Point mutations in a nanobody against a Methanobacterium ROK family protein

The starting design was a 113-residue nanobody (VHH) that could not be placed reliably on its target, a ROK family protein from Methanobacterium. All structures and binding effects described here were computed, and none was measured.

Target sequence, possibly a single domain of the protein: MITVSIITRRLKEGKTYEDFRKAWYHTVGFGTSSKLYTALNVNDPREIVVMGFVESKMEEFMEGLEIDVKERLENPLNDIIEPEIGRKFGMIISEDDFSDEGVIEYKEPSINGKETDINAVYNDIAQVAELISKASAKRDRLK

Starting nanobody sequence: QVQLQESGGGLVQPGGSLRLSCAASGTPISVLALGWYRQAPGKERELVASIYILGSTEYAESVEGRFTISRDNVKNTLYLQMNSLKPEDTAMYYCRDEMTRSWGQGTQVTVSS

A model of the two together, with the target as the first chain:
């Protein structure tokens, strides 16, 4: 499965992206396919947007969440970011590529050329939400 | 955005019971992970109990067996049933959305002999 996280944080006044990056940057890898994109909000450049894409089995996803919780506990962000955090999470159901010129032919949802089993996604989504919410709560119990 | 409003606090004698409510609006409570926290004067805010999306619960050791967290998806309300109350349970009680760090305004519980 592929999960997506979109986490928004706002820098405290006088803090920089470099301050954030040094504290946020992981010291331990997840051991799974994990690609993260960091962006600045164009309408509010003190807001940092981190988008993470993780390809894993459910057990590997659980282990990755534990690694991330430990990282945040050991490397807290509370002196760098404002306390409010935006969190949205999803399960990827389709990859679509519209880069070619011309008329686009409709295709069913697919990932890596394989048609998506939407029912399997719905079966897992509540468990993924449960795991993510526990991890989020645990990170936020820092002072 | 979810908005949270606590109620049901008050004055109660040791050994008594009280039920706190946290009304959620803006989002169905069934898709939220929620917690009760408390803060006594001069102390840090501490976790009391949490309930997650699939209904699993966690309790602080100091309240386990005495307090019960629950939710009512029809009323969109989180509850904390507090039994066998002790003076050390005196605090301001808050509900919180664990995903967004959103807090309610709090409700005072006072346990006095």
């Amino acid at each position: 499965m592929i999960t997506v996280s979109i986490i928004t944080r706002r820098l405290k006044e006088g803090k920089t992206y470099e301050d954030f990056r040094k504290a946020w940057y992981h010291t331990v890898g997840f051991g799974t396919s994990s690609k993260l994109y960091t962006a600045l909000n164009v309408n509010d450049p003190r807001e940092i947007v981190v988008m993470g894409f993780v390809e894993s089995k459910m057990e590997e996803f659980m282990e990755g969440l534990e690694i991330d919780v430990k990282e945040r506990l050991e490397n807290p962000l509370n002196d760098i970011i404002e306390p409010e955090i935006g969190r949205k999470f999803g399960m990827i159901i389709s990859e679509d590529d519209f880069s070619d010129e011309g008329v686009i032919e409709y295709k069913e949802p697919s990932i890596n050329g394989k048609e998506t089993d939407i029912n399997a996604v719905y079966n897992d989504i509540a468990q993924v939400a449960e795991l993510i919410s526990k991890a989020s709560a645990k990170r936020d119990r820092l002072k | 955005q979810v908005q949270l409003q606590e109620s049901g606090g008050g004055l109660v004698q040791p050994g008594g019971s009280l039920r706190l409510s946290c009304a959620a609006s803006g989002t169905p409570i069934s898709v939220l992970a929620l917690g009760w926290y408390r803060q006594a004067p001069g102390k840090e805010r501490e976790l009391v109990a949490s309930i997650y999306i699939l209904g699993s619960t966690e309790y602080a050791e100091s309240v386990e067996g005495r307090f019960t967290i629950s939710r009512d998806n029809v009323k969109n309300t989180l509850y904390l049933q507090m039994n066998s109350l002790k003076p050390e349970d005196t605090a301001m009680y808050y509900c919180r959305d664990e995903m967004t760090r959103s807090w309610g305004q709090g409700t005072q519980v006072t346990v006095s002999s």

Residues are numbered sequentially along each chain, not by an antibody scheme. Each variant was compared with the reference, meaning the best design up to that point.

(1) L54F, in CDR2, decreased predicted affinity relative to the starting design. The mutation exchanged a branched aliphatic side chain for a larger aromatic one. Neither design had a dependable position on the target, so no contact could account for the difference.

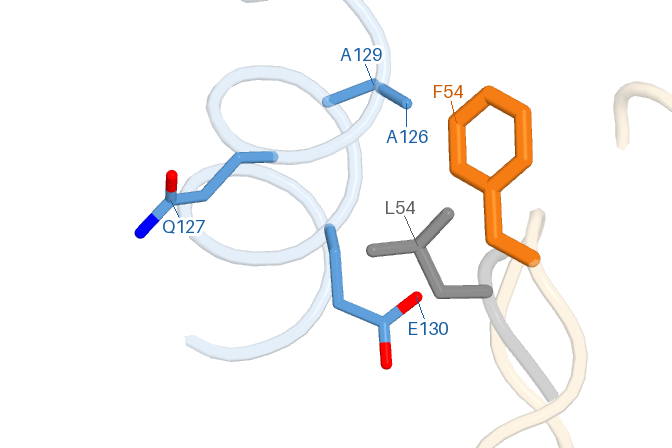
L54F with target Ala126, Gln127, Ala129 and Glu130; in the close-ups the old side chain is gray, the new one orange and the target's residues blue. Only one of the repeated predictions is pictured each time, with dashes for its possible hydrogen bonds; the discussion ignores those that don't recur across predictions.

(2) L54I was predicted to bind worse. Isoleucine kept the size and hydrophobicity of leucine but moved the branch closer to the backbone. The binding mode remained uncertain and offered no explanation.

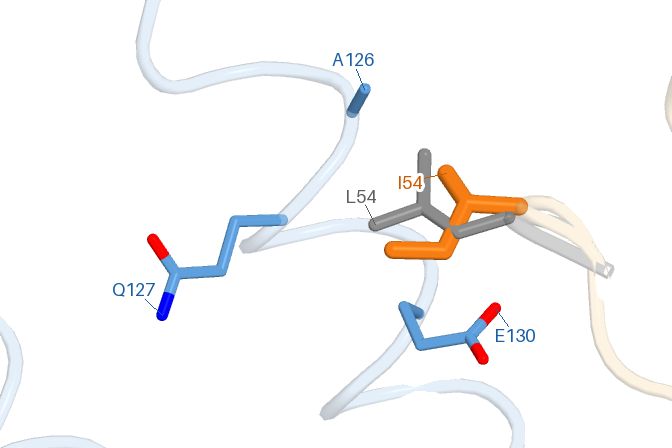
L54I beside target Ala126, Gln127 and Glu130.

(3) R96Y, in CDR3, was expected to be a weaker binder. A flexible, positively charged side chain gave way to a neutral ring. The charge may have mattered, although no partner could be assigned to either residue with confidence.

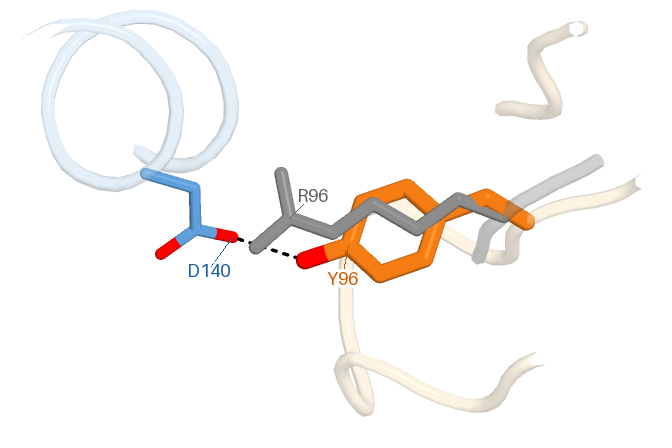
R96Y shown with target Asp140.

(4) Y52V, in CDR2, lowered predicted affinity. Valine offered much less surface for packing than tyrosine, but with neither complex well defined, this was only a possible cause.

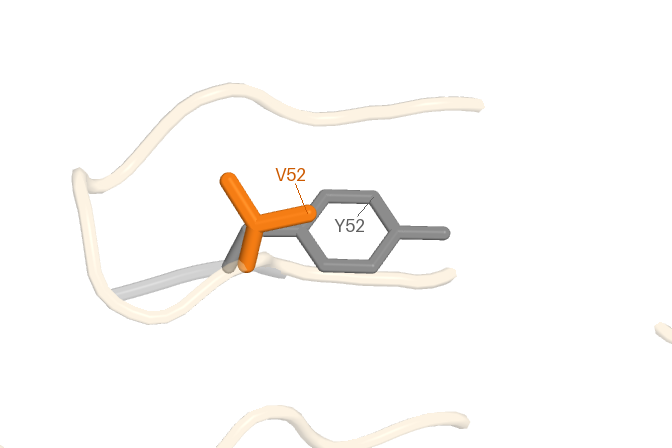
Y52V, with the earlier binder laid onto the variant's pose and no target residue near enough to draw.

(5) M99F, in CDR3, was predicted to bind worse. A rigid ring replaced the flexible thioether chain, and the nanobody still lacked a settled orientation from which to read contacts. The starting design remained the reference.

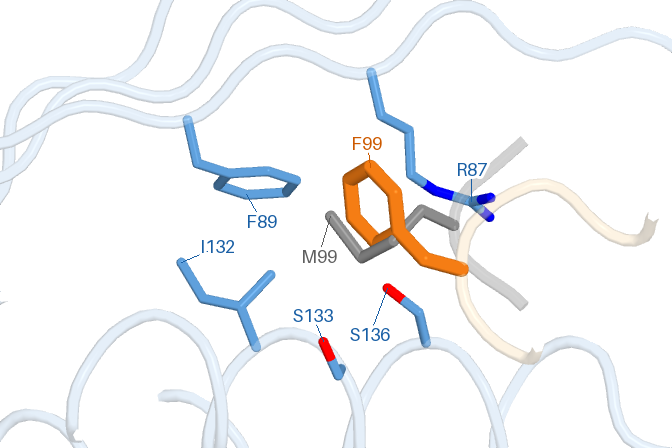
M99F among target Arg87, Phe89, Ile132, Ser133 and Ser136.

(6) E98L, in CDR3, increased predicted affinity. The previously unplaced nanobody now sat in a well-defined position against a helical stretch of the target. Leu98 packed against target Ala137 and formed a backbone hydrogen bond to target Ser136. Leucine probably suited the small nonpolar surface of alanine better than glutamate, whose charge is costly to remove from water. The variant became the reference.

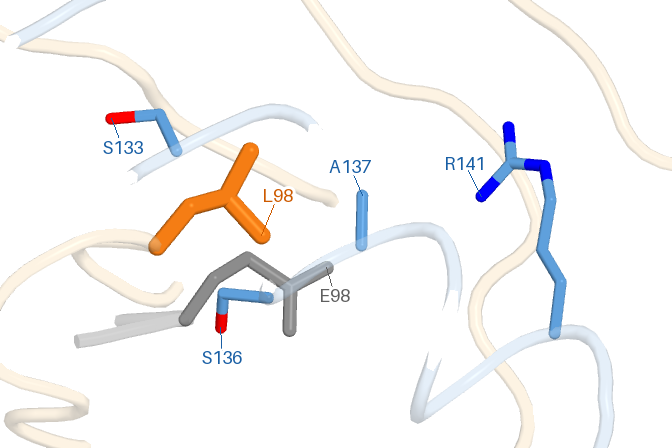
E98L with target Ser133, Ser136, Ala137 and Arg141.

(7) E58R, in CDR2, caused a large decrease in predicted affinity. Glu58 had made a backbone hydrogen bond to target Arg141, whereas the variant could no longer be placed reliably. The charge reversal brought a positive side chain near that arginine, making repulsion a plausible cause.

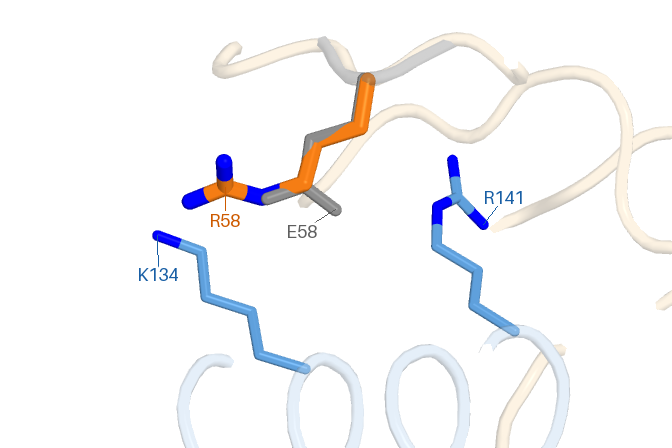
E58R laid onto the reference pose, with target Lys134 and Arg141.

(8) I53A, in CDR2, was expected to be a much weaker binder. Ile53 had rested against target Ala129 and made a backbone hydrogen bond to target Glu130. With alanine, the binding mode became uncertain. Alanine can make the same backbone bonds, so lost hydrophobic bulk was the likelier explanation.

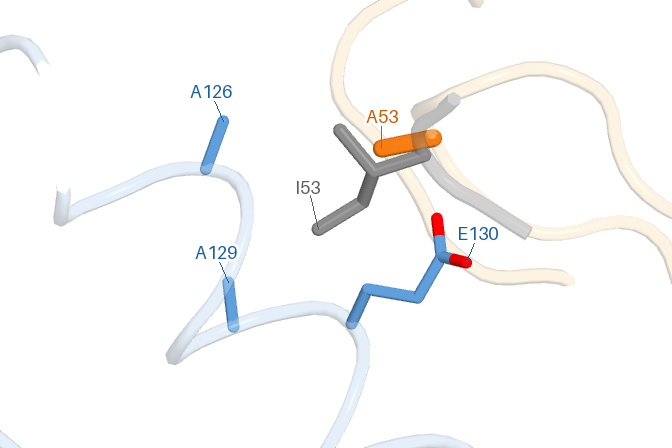
I53A near target Ala126, Ala129 and Glu130.

(9) L54F, now made in the E98L background, greatly increased predicted affinity. Leu54 had packed only against target Glu130. Phe54 kept that contact and its backbone hydrogen bond to the same residue, while also reaching target Ala126 and Gln127. Elsewhere, binder Ile53 gained contact with target Glu130, and binder Arg101 formed a hydrogen bond to target Ser136. The broad ring appeared to cover an additional turn of the helix. Since the same mutation had been unfavorable in variant 1, its benefit probably depended on the binding mode that came with Leu98. L54F/E98L became the reference.

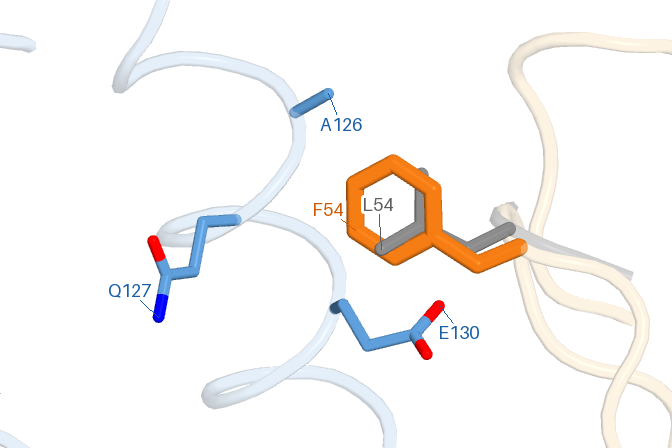
L54F with target Ala126, Gln127 and Glu130.

(10) Y52F left predicted affinity essentially unchanged. Both rings lay against target Glu130, Ser133, Lys134 and Ala137, suggesting that the hydroxyl contributed little. Binder Leu47 gained contact with target Asp140, as did binder Met99 with target Ser133. Meanwhile, the backbone hydrogen bonds from binder Phe54 to target Glu130 and from Met99 to target Arg87 disappeared. These shifts may have offset one another, and Tyr52 was retained.

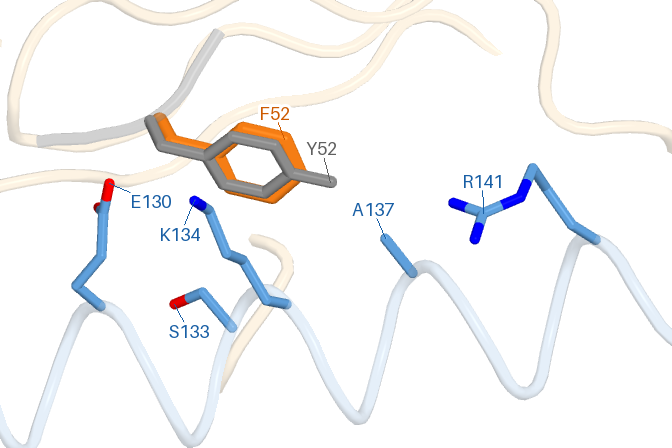
Y52F alongside target Glu130, Ser133, Lys134, Ala137 and Arg141.

(11) A33G, in CDR1, was predicted to bind better. Alanine and glycine each only grazed target Ser133, and binder Ile53 lost its packing against target Glu130, so the contacts did not explain the gain. Removing the methyl group may have given nearby side chains more room or relaxed the backbone. A33G/L54F/E98L was carried forward as the reference.

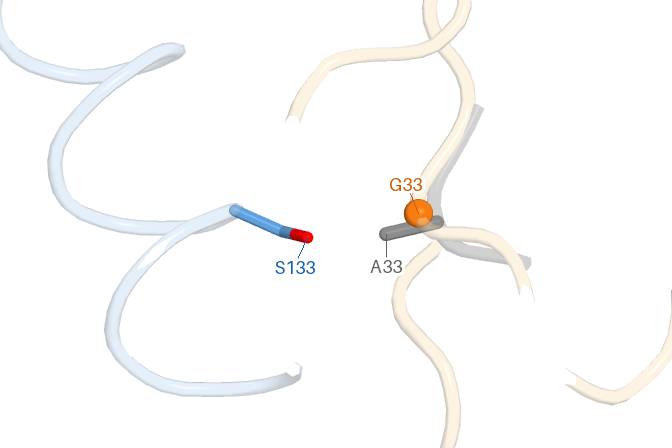
A33G shown with target Ser133.

(12) With S50E, in CDR2, predicted affinity fell sharply. Ser50 had formed a hydrogen bond to target Arg141, and the variant had no well-defined placement. Although glutamate can pair with arginine, it may have been too long for this site, or too close in charge and position to binder Glu58.

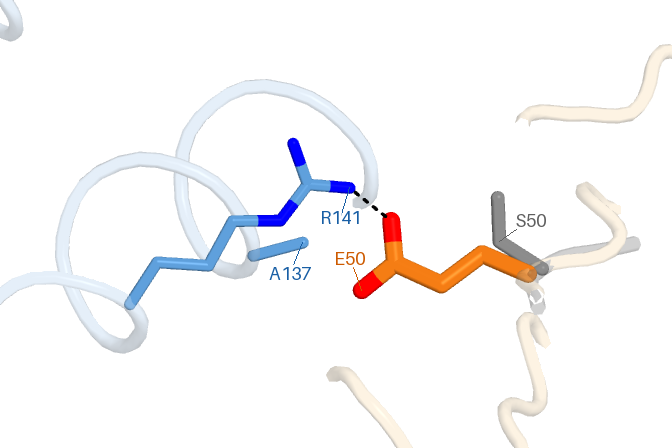
S50E beside target Ala137 and Arg141.

(13) Y52K was predicted to bind far worse. The tyrosine had spanned target Glu130, Ser133, Lys134 and Ala137, while lysine left the arrangement of the complex in doubt. Taken with the tolerated phenylalanine and the unfavorable valine, this pointed to a need for a broad aromatic face. Repulsion from target Lys134 may have added to the cost.

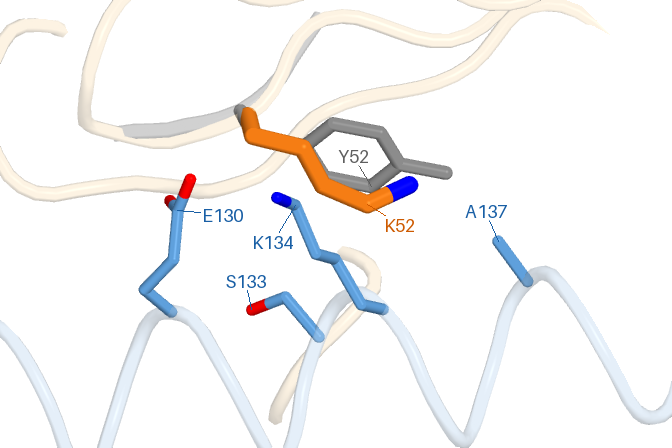
Y52K laid onto the reference pose, with target Glu130, Ser133, Lys134 and Ala137.

(14) L98E, which restored the starting residue, greatly decreased predicted affinity. Leu98 had been packed against target Ser133 and Ala137, with a backbone hydrogen bond to Ser136. With glutamate, the defined binding mode was lost even though Gly33 and Phe54 were present. This supported the inference that the patch accommodated a carboxylate poorly.

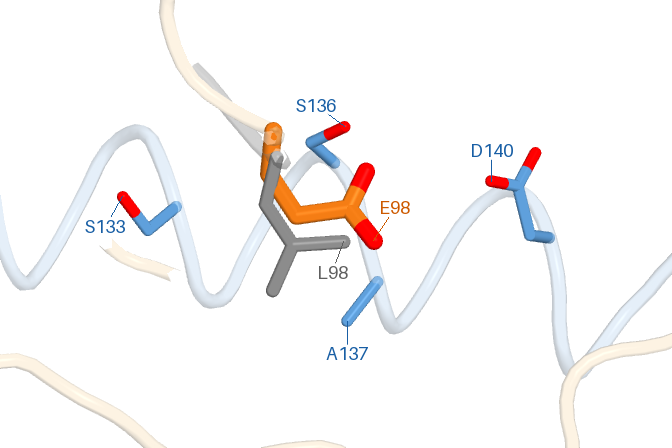
L98E laid onto the reference pose, with target Ser133, Ser136, Ala137 and Asp140.

(15) M99F, made this time on A33G/L54F/E98L, was expected to be a weaker binder. Like methionine, phenylalanine contacted target Phe89, Ala129 and Ile132 and made a backbone hydrogen bond to target Arg87. Packing against target Glu130 was gained by binder Ile53 and lost by binder Tyr52. These changes gave no clear cause, though flexible methionine may have fitted better where the target's strand met its helix.

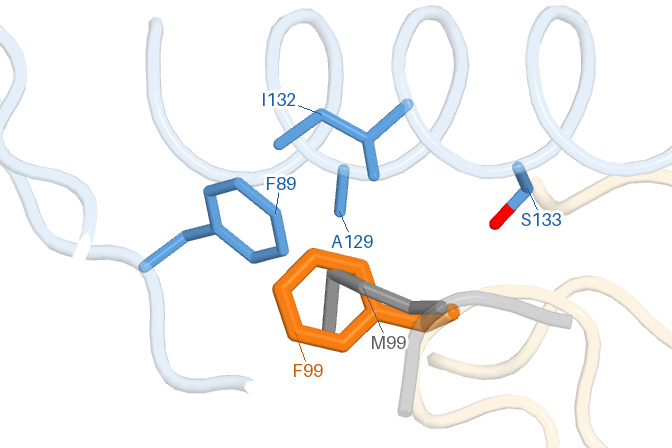
M99F among target Phe89, Ala129, Ile132 and Ser133.

(16) I53T reduced predicted affinity. Threonine kept the backbone hydrogen bond to target Glu130 but lay against target Ala126 and Glu130 instead of Ala129. Together with the alanine variant, this suggested that covering Ala129 called for a larger, fully nonpolar side chain.

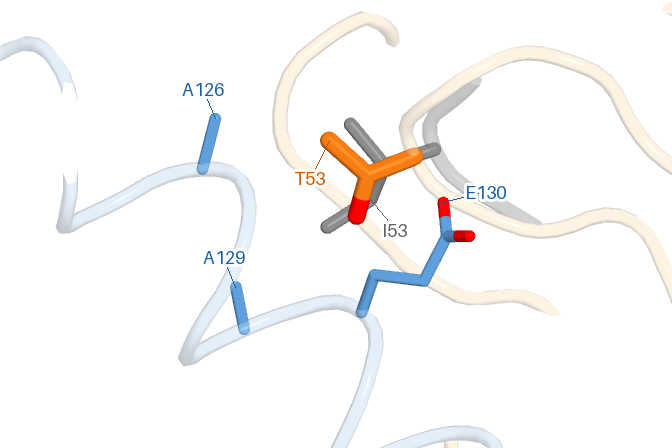
I53T near target Ala126, Ala129 and Glu130.

(17) L98T was predicted to bind much worse. Leucine had contacted target Ser133, Ser136 and Ala137, whereas the threonine variant could not be positioned with confidence. Avoiding a negative charge was therefore apparently insufficient, and the reach and hydrophobicity of leucine probably mattered as well.

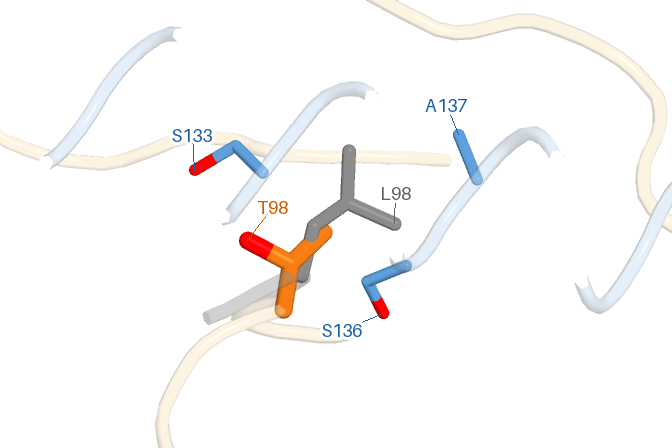
L98T laid onto the reference pose, with target Ser133, Ser136 and Ala137.

(18) E58I produced a large drop in predicted affinity. In the reference, Glu58 lay against target Arg141 and formed a salt bridge with it, but isoleucine left the binding mode unresolved. Both a neutral and a positive replacement had now proved costly, which suggested that the negative charge itself contributed.

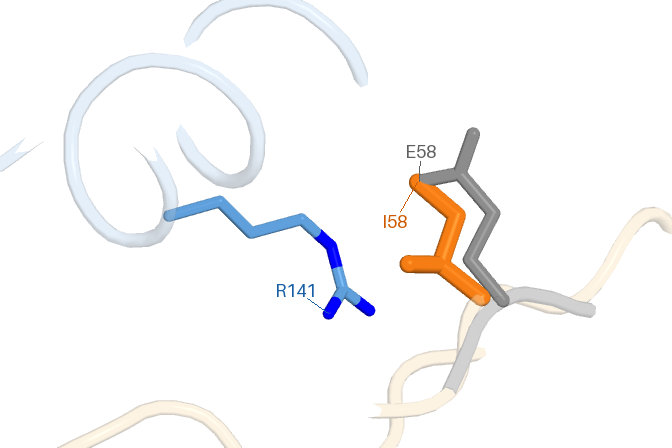
E58I laid onto the reference pose, with target Arg141.

The best design overall was A33G/L54F/E98L. It had a confidently modelled interface and was predicted to bind far better than the starting nanobody.

Final nanobody sequence: QVQLQESGGGLVQPGGSLRLSCAASGTPISVLGLGWYRQAPGKERELVASIYIFGSTEYAESVEGRFTISRDNVKNTLYLQMNSLKPEDTAMYYCRDLMTRSWGQGTQVTVSS

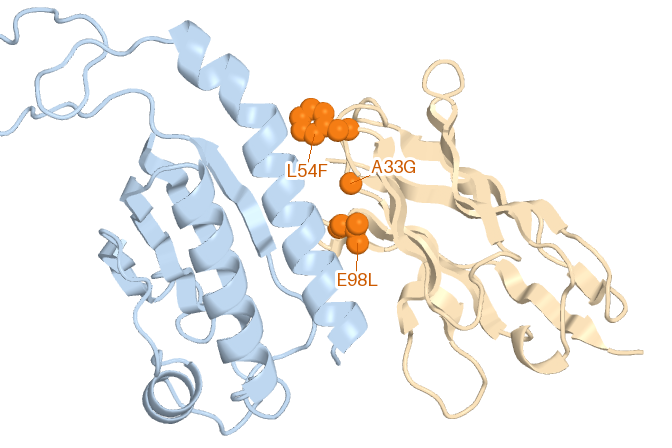
The whole final complex, with the target pale blue, the binder pale orange and the side chains that differ from the start as orange spheres.

The predictions favored nonpolar and aromatic coverage of the target's helical face between Ala126 and Ala137. Leucine at binder position 98 covered target Ser133 and Ala137 and was present in every design with a defined binding mode. With it in place, the preferred CDR2 had an aromatic ring at 52, isoleucine at 53 against target Ala129, and phenylalanine at 54 across target Ala126, Gln127 and Glu130. Methionine was preferred at 99, beside target Phe89 and Ile132, and glycine at 33, for reasons that the contacts left open.

Around target Asp140 and Arg141, the predictions favored polar and oppositely charged partners. Arg141 was met by the binder's small Ser50 and acidic Glu58, with framework Leu47 packed alongside. Asp140 formed salt bridges with binder Arg96 and Arg101 and a hydrogen bond with framework Tyr37, although Arg101 also lay near the like charge of target Arg139. Binder Tyr37, Leu47 and Arg101 were never mutated, so their importance was untested. The binder substitutions to avoid, according to the predictions, were glutamate or threonine at 98, lysine or valine at 52, smaller residues at 53, glutamate at 50, phenylalanine at 99 and loss of the acid at 58. Tyrosine at 96 and isoleucine at 54 were also disfavored, but were tried only in the starting design.